Refining an antibody against a Microviridae nonstructural protein

The target is a nonstructural protein from an unclassified member of the Microviridae, or possibly one domain of it.

Target sequence: MILQIFSVRDVQAEAFMQPFFAPAIGAALRSLTDAVNDEKHEFSKHSSDYTLYHLGSFDDNTGMVIPEDTPKRIISCLELVMKTTN

The binder is an antibody Fv, with residues numbered sequentially along each chain.

Starting design: VH: QVQLVQSGAEVKKPGASVKVSCKASGYNFTNHLINWVRQATGQGLEWMGGMLPKYGDAGYAQKFQGRVTMTTNTAISTAYMELSSLRSEDTAVYYCVRQTNDFEGDYLIVILDPWGQGTLVTVSS VL: QSVLTQPPSASGTPGQRVTISCSGSSSNDDIYDISWYQQLPGTAPKLLIYSTNKRASGVPDRFSGSKSGTSASLAIGGLQSEDEADYYCAAFLLYGEDPWVFGGGTRLTVL

Backbone model:
């Protein structure tokens, strides 16, 4: 199975956070949106400081990591804020 | 029901600033993004930026970075867009619009609805 | 950065089916989702279609959206005189500098 590798860049720290895996962009967006909308999570308070990037892929059958030529910017966490139903 | 009601038309000279207001009603103002979109007379729509009222976070279109500021007063459920260093090509109708996000499974749904009635800003010497 | 291209005009007679296209630039990988808006003269845009093919509340089912390859389409069946308006597509973008881009609009005339 090919997993996609993502990371969130923190503009204030000028650094990429620990990467995470998802089978596709939709799953990554959902997981990140959950973090952005969790009031206890640091992403929710300054969501414009956090940006999602695609870093590459991982084949869990071969163990091969295939990076992007450079990290590819996807979207600001600001755009993932949702109305909470609670 | 859900409404966005904007301030009235404005006439400005080149180099001035304009601040347009957008009063929200019928929903929880702090939990939804507010976007600003403009339309020059007889032309298309252009995204300017958006913001989250709850924390004051904003993101601006690259074209307007440095000239636009978006703010809110959550006590009166009102968003503001201020555009500085006005030029004649800034003559347009300025709309506020609510953005609502949701998911169906892993599919992100992003909706721009409703739109304010628009505010005509005329920049002339 | 994606640019959305629409034909500047379209026309039809009452009862006909009209299709309005919305085409991205050569790189369509940044377009995540397409929505469609109707703008009657002197009024604000009104949401018709979101998520490429889903009708907003209160929109008649003669309006439909679709996507094929690099382009999206709005179809209006059973054309009525009140459908005379400007129509805009919009894309929510991933990988773009801005999250939203709008098409140039299509003026629909009902003859």
């Amino acid at each position: 199975m090919i997993l996609q590798i993502f990371s969130v860049r923190d503009v204030q720290a000028e650094a990429f956070m620990q990467p995470f895996f998802a089978p596709a962009i939709g799953a990554a967006l959902r997981s990140l949106t959950d973090a952005v909308n969790d009031e206890k999570h640091e992403f929710s308070k300054h969501s414009s400081d956090y940006t999602l990037y695609h870093l590459g892929s991982f084949d869990d059958n071969t163990g091969m990591v295939i990076p992007e030529d450079t990290p590819k910017r996807i979207i600001s966490c600001l755009e993932l804020v949702m109305k909470t139903t609670n | 029901q859900v409404q966005l009601v904007q301030s009235g038309a404005e006439v400005k000279k080149p180099g001035a600033s304009v601040k347009v207001s957008c009063k929200a009603s019928g929903y929880n103002f702090t939990n939804h993004l507010i976007n600003w979109v403009r339309q020059a007379t007889g032309q298309g729509l252009e995204w300017m930026g958006g913001m989250l009222p709850k924390y004051g976070d904003a993101g601006y279109a690259q074209k307007f970075q440095g000239r636009v500021t978006m703010t809110t007063n959550t006590a009166i459920s009102t968003a503001y867009m201020e555009l500085s260093s006005l030029r004649s090509e800034d003559t347009a109708v300025y709309y506020c619009v609510r953005q609502t996000n949701d998911f169906e499974g892993d599919y992100l749904i992003v909706i721009l609805d409703p739109w304010g009635q628009g505010t005509l800003v005329t920049v002339s010497s | 950065q994606s640019v959305l291209t629409q034909p500047p005009s379209a026309s039809g007679t009452p009862g006909q089916r009209v299709t309005i296209s919305c085409s991205g630039s050569s790189s369509n990988d940044d377009i995540y989702d397409i929505s469609w808006y109707q703008q009657l003269p002197g009024t604000a845009p009104k949401l018709l279609i979101y998520s490429t093919n889903k009708r907003a509340s209160g929109v008649p089912d003669r309006f439909s959206g679709s996507k094929s390859g690099t382009s999206a389409s709005l179809a209006i069946g059973g054309l009525q005189s009140e459908d005379e308006a400007d129509y805009y597509c919009a894309a929510f973008l991933l990988y773009g500098e801005d999250p939203w881009v709008f098409g140039g609009g299509t003026r629909l005339t009902v003859l």

The site on the target includes helical residues between I25 and T33, a patch from E39 to S48, the strand K72 to I75, and helical L78 to L80 with the loop that follows. All structures and outcomes here come from a structural model, so they are plausible predictions that no experiment has checked.

1. The first round makes heavy-chain G59D + light-chain F92L. The glycine grazes target L78, and the phenylalanine rests against target I75 and E79. Predicted affinity is lower, so the starting design stays. The leucine retains only I75, while the aspartate lies near the negative E79. Repulsion and lost packing may both contribute.

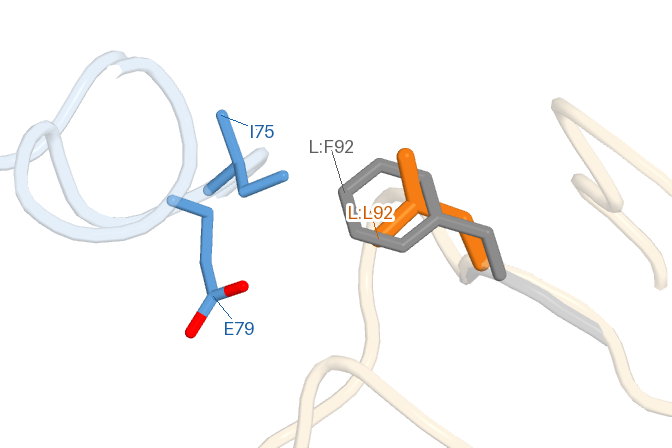
Light-chain F92L beside target I75 and E79, with the old side chain gray, the new one orange and target residues blue. In every panel, a dashed line is a polar contact in that particular model; some don't hold up in repeat predictions, and the text doesn't count them.

2. Heavy-chain L33F + light-chain Y95F alters a leucine lying against target L78 and E79, and a tyrosine that contacts target K72 and I74 and shares a backbone hydrogen bond with I74. The calculation strongly disfavors the pair, and it is dropped. The model cannot place this variant reliably, so contacts cannot show whether the added bulk or the missing hydroxyl is responsible.

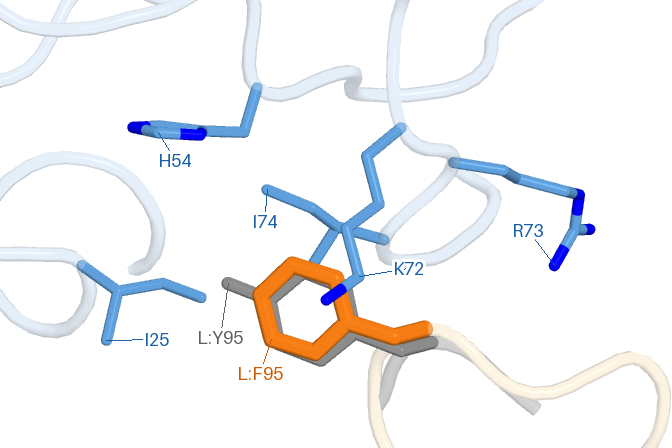
Light-chain Y95F with target I25, H54, K72, R73 and I74.

3. In heavy-chain A58M + D106K, the original alanine only brushes target S48 and L78, whereas the aspartate sits against target G26 and A27. The modelled interface deteriorates relative to the starting design. Methionine adds no firm contact, lysine gives up the aspartate's packing and scarcely reaches target R30, and heavy-chain F103 loses target L29. A positive side chain may be poorly suited beside that arginine.

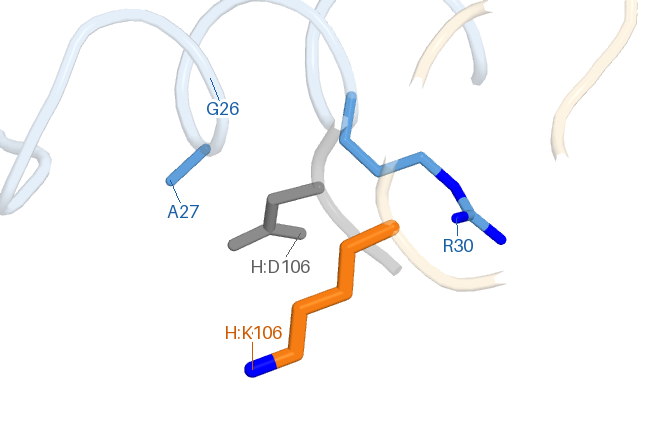
Heavy-chain D106K with target G26, A27 and R30.

4. Heavy-chain G50H + L108F enlarges two residues with marginal contacts, the first near target L78 and the second near target L29 and L80. The modelled interaction gets weaker, and neither mutation is kept. Histidine packs against target L78 and E79 and hydrogen-bonds to E79, and phenylalanine meets L80. However, heavy-chain D57 loses a hydrogen bond to target S47, and light-chain Y32 leaves target L29. The extra bulk may create contacts at the expense of existing ones.

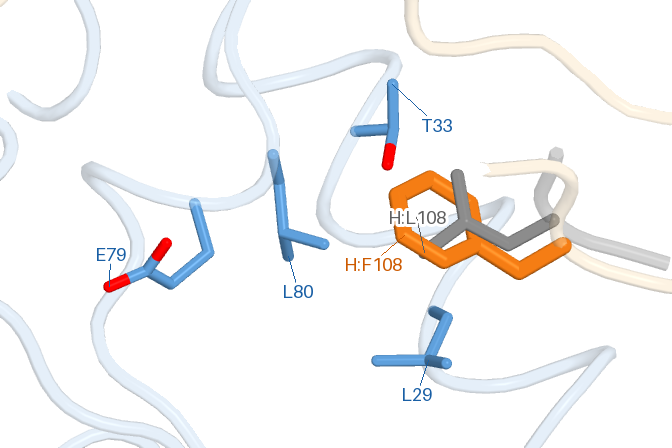
Heavy-chain L108F with target L29, T33, E79 and L80.

5. Next comes heavy-chain Q99R + light-chain G96S. The glutamine hydrogen-bonds to target E79, and the glycine's backbone to target R73. Predicted affinity is much higher, making this the best design so far. Arginine forms a salt bridge with E79 and a hydrogen bond to its backbone, while serine preserves the bond to R73. The charge pairing is the likelier explanation, although neither mutation is tested alone.

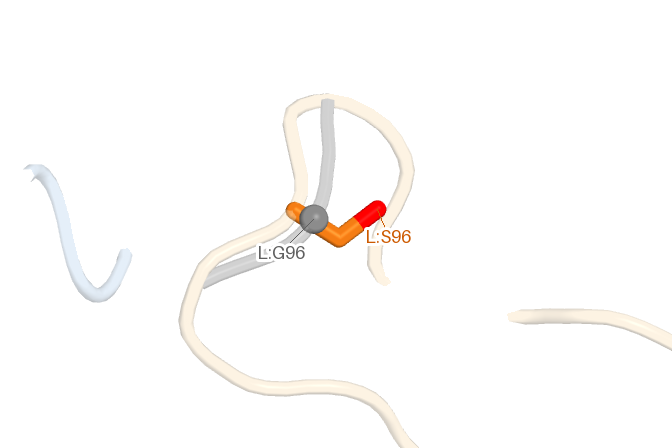
Light-chain G96S, with no target residue near enough to be drawn.

6. Heavy-chain D57Y + light-chain E97Q replaces an aspartate that contacts target H46 and S48 and hydrogen-bonds to S47, along with a glutamate at the fringe of target R73. By the model, this variant is less likely to bind than the round 5 design, which stays. Tyrosine trades the S47 bonds for bonds to target H46 and the K45 backbone, and glutamine remains peripheral. The ring may fit this patch poorly despite its contacts.

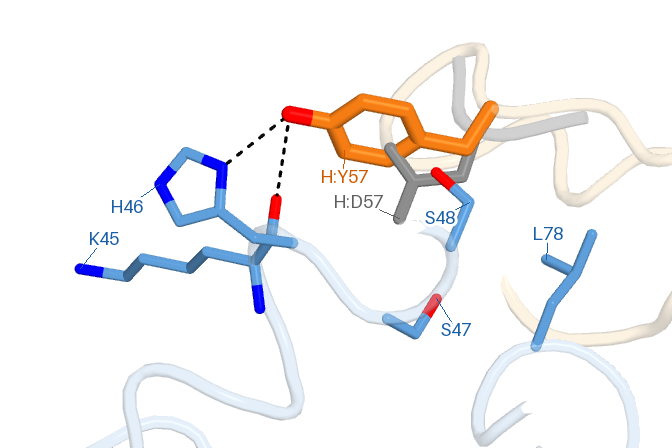
Heavy-chain D57Y with target K45, H46, S47, S48 and L78.

7. Light-chain L93G removes a side chain that only skims target I75. The calculation disfavors it, so leucine is retained. Glycine makes no lasting target contact. So small a loss explains little, but added flexibility could unsettle the loop that lies along the target strand.

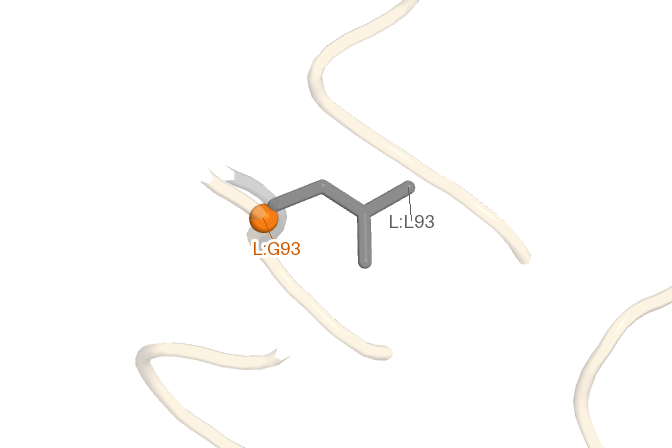
Light-chain L93G, with no target residue close enough to show.

8. Heavy-chain F103W enlarges a ring that nestles against target L29, R30, T33 and M82. Predicted affinity is essentially unchanged, and phenylalanine stays. Tryptophan keeps the helix contacts but loses M82, suggesting that this surface accepts a larger aromatic group without rewarding it.

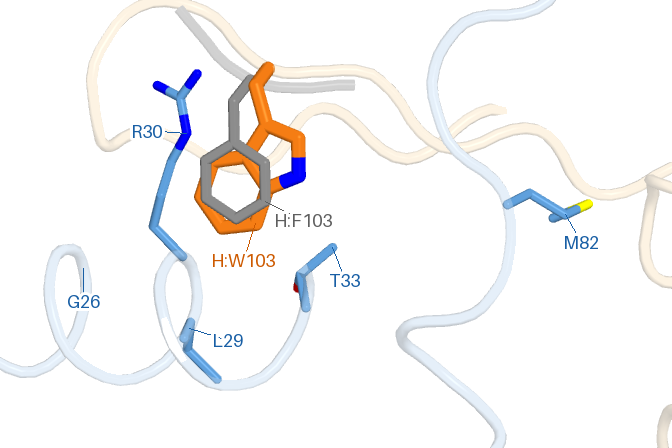
Heavy-chain F103W with target G26, L29, R30, T33 and M82.

9. Heavy-chain N101Q + G105R changes two residues in one loop. The asparagine hydrogen-bonds to the backbone of target E79 and V81 and touches M82, while the glycine's backbone bonds to target R30. The modelled interaction weakens, and the pair is discarded. Glutamine bonds to the target L80 backbone instead, arginine keeps the R30 bond, and heavy-chain N31 loses a bond to target T84. The longer amide may shift the loop, or the new positive charge may be unwelcome near R30.

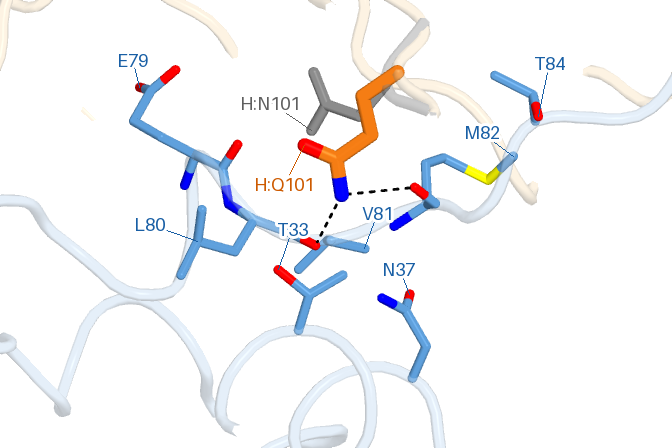
Heavy-chain N101Q with target T33, N37, E79 to M82, and T84.

10. Light-chain F92L returns, now alone in the round 5 design, where phenylalanine contacts target I75. Predicted affinity falls, so phenylalanine stays. Leucine still reaches I75, and the heavy chain even gains some packing, so the contacts do not explain the result. The ring may simply fill this space better.

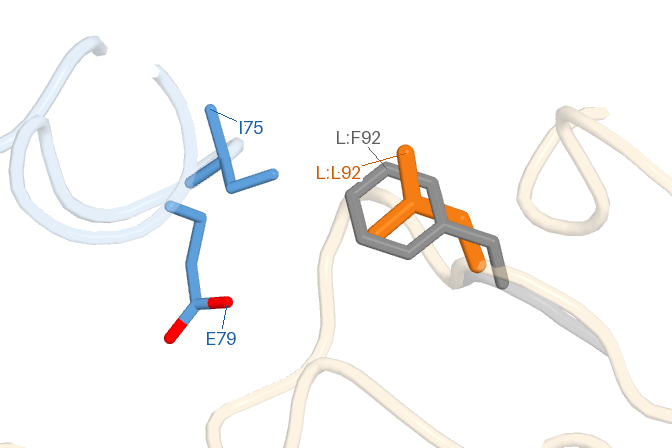
Light-chain F92L with target I75 and E79.

11. Heavy-chain L33E + light-chain P99E replaces a leucine resting on target L78 and a proline resting on target E79. The model rates this variant far less likely to bind, and it is set aside. No dependable bound arrangement emerges. Placing two carboxylates by a hydrophobic residue and an acidic one is probably costly, and losing proline could also reshape the light-chain loop.

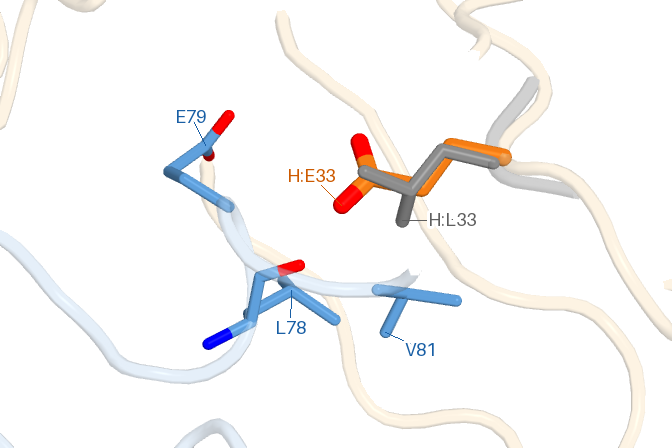
Heavy-chain L33E, overlaid on the earlier design's pose, with target L78, E79 and V81.

12. Heavy-chain D57A + N101G trims two hydrogen-bonding side chains, one engaging target S47 and the other the backbone of target E79 and V81. The modelled interface improves, and this becomes the best design so far. Both new residues make only faint contact, but heavy-chain R99 gains a bond to the V81 backbone and heavy-chain L108 now meets target M82. Smaller residues may let these neighbors settle closer.

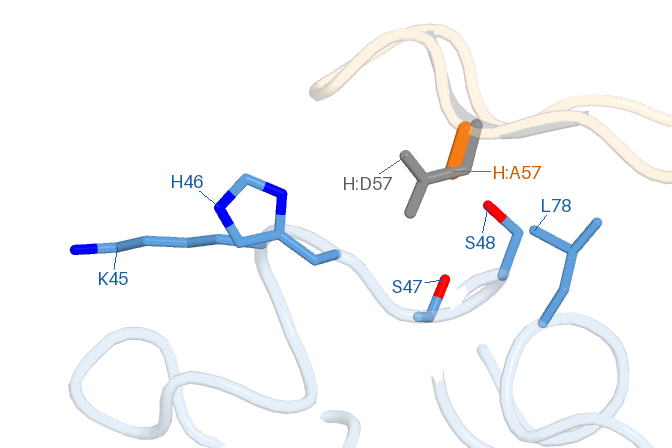
Heavy-chain D57A with target K45, H46, S47, S48 and L78.

13. Heavy-chain G101N restores asparagine where glycine lightly touches target M82 and K83. The reversal is disfavored by the calculation, so glycine is carried forward. Asparagine recovers its old bonds, but the neighbors' gains from round 12 vanish, and heavy-chain L33 loses target E79. This isolates a benefit of glycine, probably the room it leaves for other side chains.

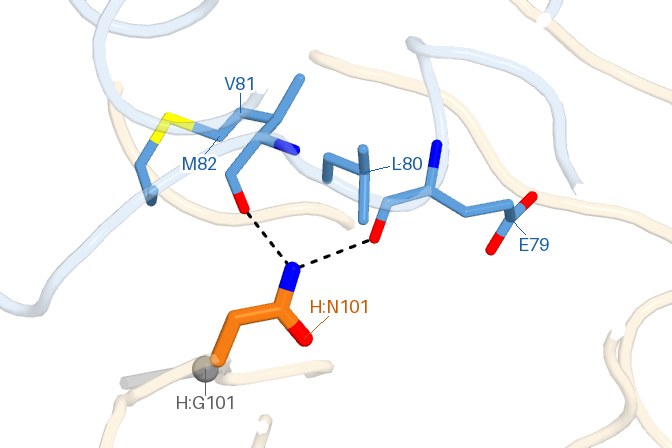
Heavy-chain G101N with target E79, L80, V81 and M82.

14. Heavy-chain A57S adds a hydroxyl to a residue in glancing contact with target S47, S48 and L78. The modelled interaction is about as strong as before, and alanine is kept. Serine also makes only loose contacts, so either small side chain seems acceptable here.

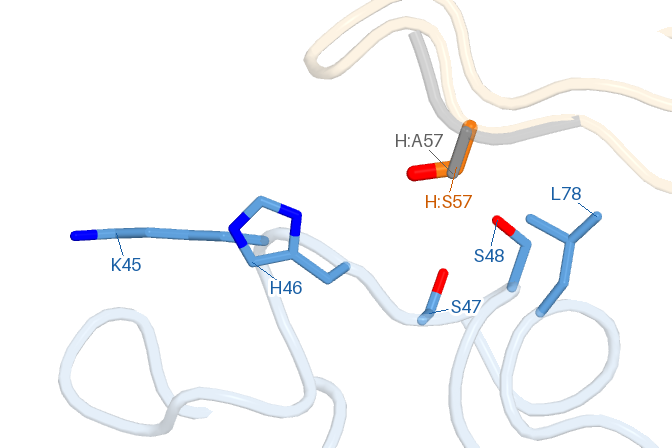
Heavy-chain A57S with target K45, H46, S47, S48 and L78.

15. Heavy-chain L52N puts a polar amide in place of a leucine that lies against target V81. The calculation favors it, giving a new best design so far. Asparagine keeps the V81 contact, heavy-chain L33 exchanges target E79 for V81, and heavy-chain D102 gains a hydrogen bond to target T85. The benefit may therefore come indirectly, through a better fit along this target loop.

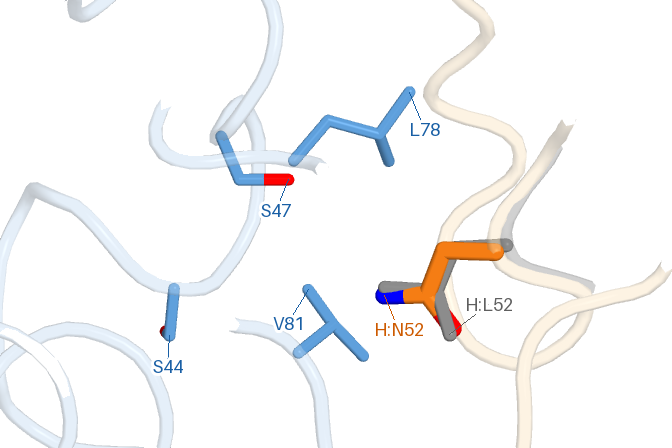
Heavy-chain L52N with target S44, S47, L78 and V81.

16. Heavy-chain G59S adds a small side chain where glycine grazes target L78. Predicted affinity holds about level, and glycine stays. Serine is just as marginal, and a new hydrogen bond from the heavy-chain A58 backbone to target S48 brings no evident advantage.

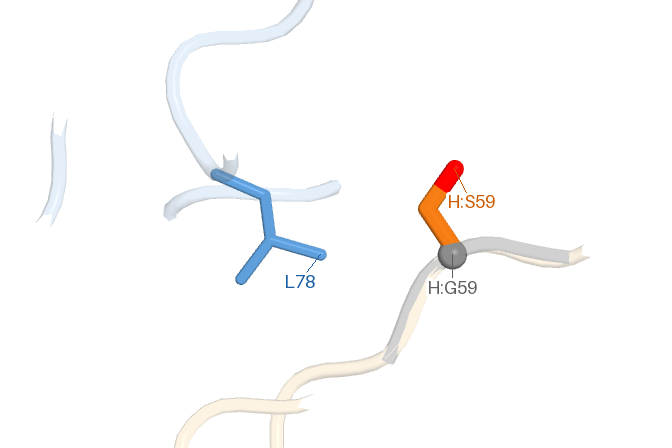
Heavy-chain G59S with target L78.

The best design overall is that of round 15, which carries heavy-chain L52N + D57A + Q99R + N101G and light-chain G96S. Its predicted affinity is much higher than that of the starting design, and its interface is modelled with confidence.

Final design: VH: QVQLVQSGAEVKKPGASVKVSCKASGYNFTNHLINWVRQATGQGLEWMGGMNPKYGAAGYAQKFQGRVTMTTNTAISTAYMELSSLRSEDTAVYYCVRRTGDFEGDYLIVILDPWGQGTLVTVSS VL: QSVLTQPPSASGTPGQRVTISCSGSSSNDDIYDISWYQQLPGTAPKLLIYSTNKRASGVPDRFSGSKSGTSASLAIGGLQSEDEADYYCAAFLLYSEDPWVFGGGTRLTVL

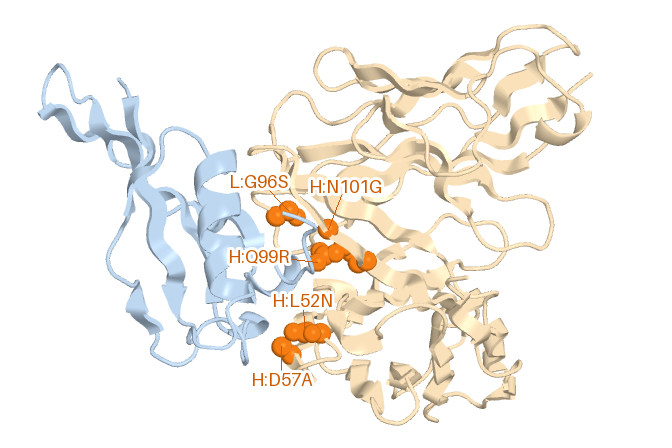
The final complex, with the target pale blue, the binder pale orange and side chains that differ from the start as orange spheres.

The predictions favor a binder that meets target E79 with a positive charge and covers the nearby hydrophobic residues. In the heavy chain, R99 supplies the salt bridge and backbone hydrogen bonds, G101 appears to give it room, and L33 and L108 cover target L78, V81 and M82. Asparagine is preferred to leucine at heavy-chain position 52, alanine or serine suffices at 57, and either phenylalanine or tryptophan at 103 suits the target helix. Heavy-chain K54 pairs with target E39, though no round tests it. In the light chain, L94, Y95 and S96 lie along the target strand, with phenylalanine favored over leucine at 92 and leucine over glycine at 93.

The predictions argue against acidic residues near target E79, positive residues near target R30, and added bulk at heavy-chain positions 33, 50, 57 and 108, although each of these warnings rests on paired mutations. They favor judging a side chain by what it allows its neighbors to do, as well as by the bonds it makes itself.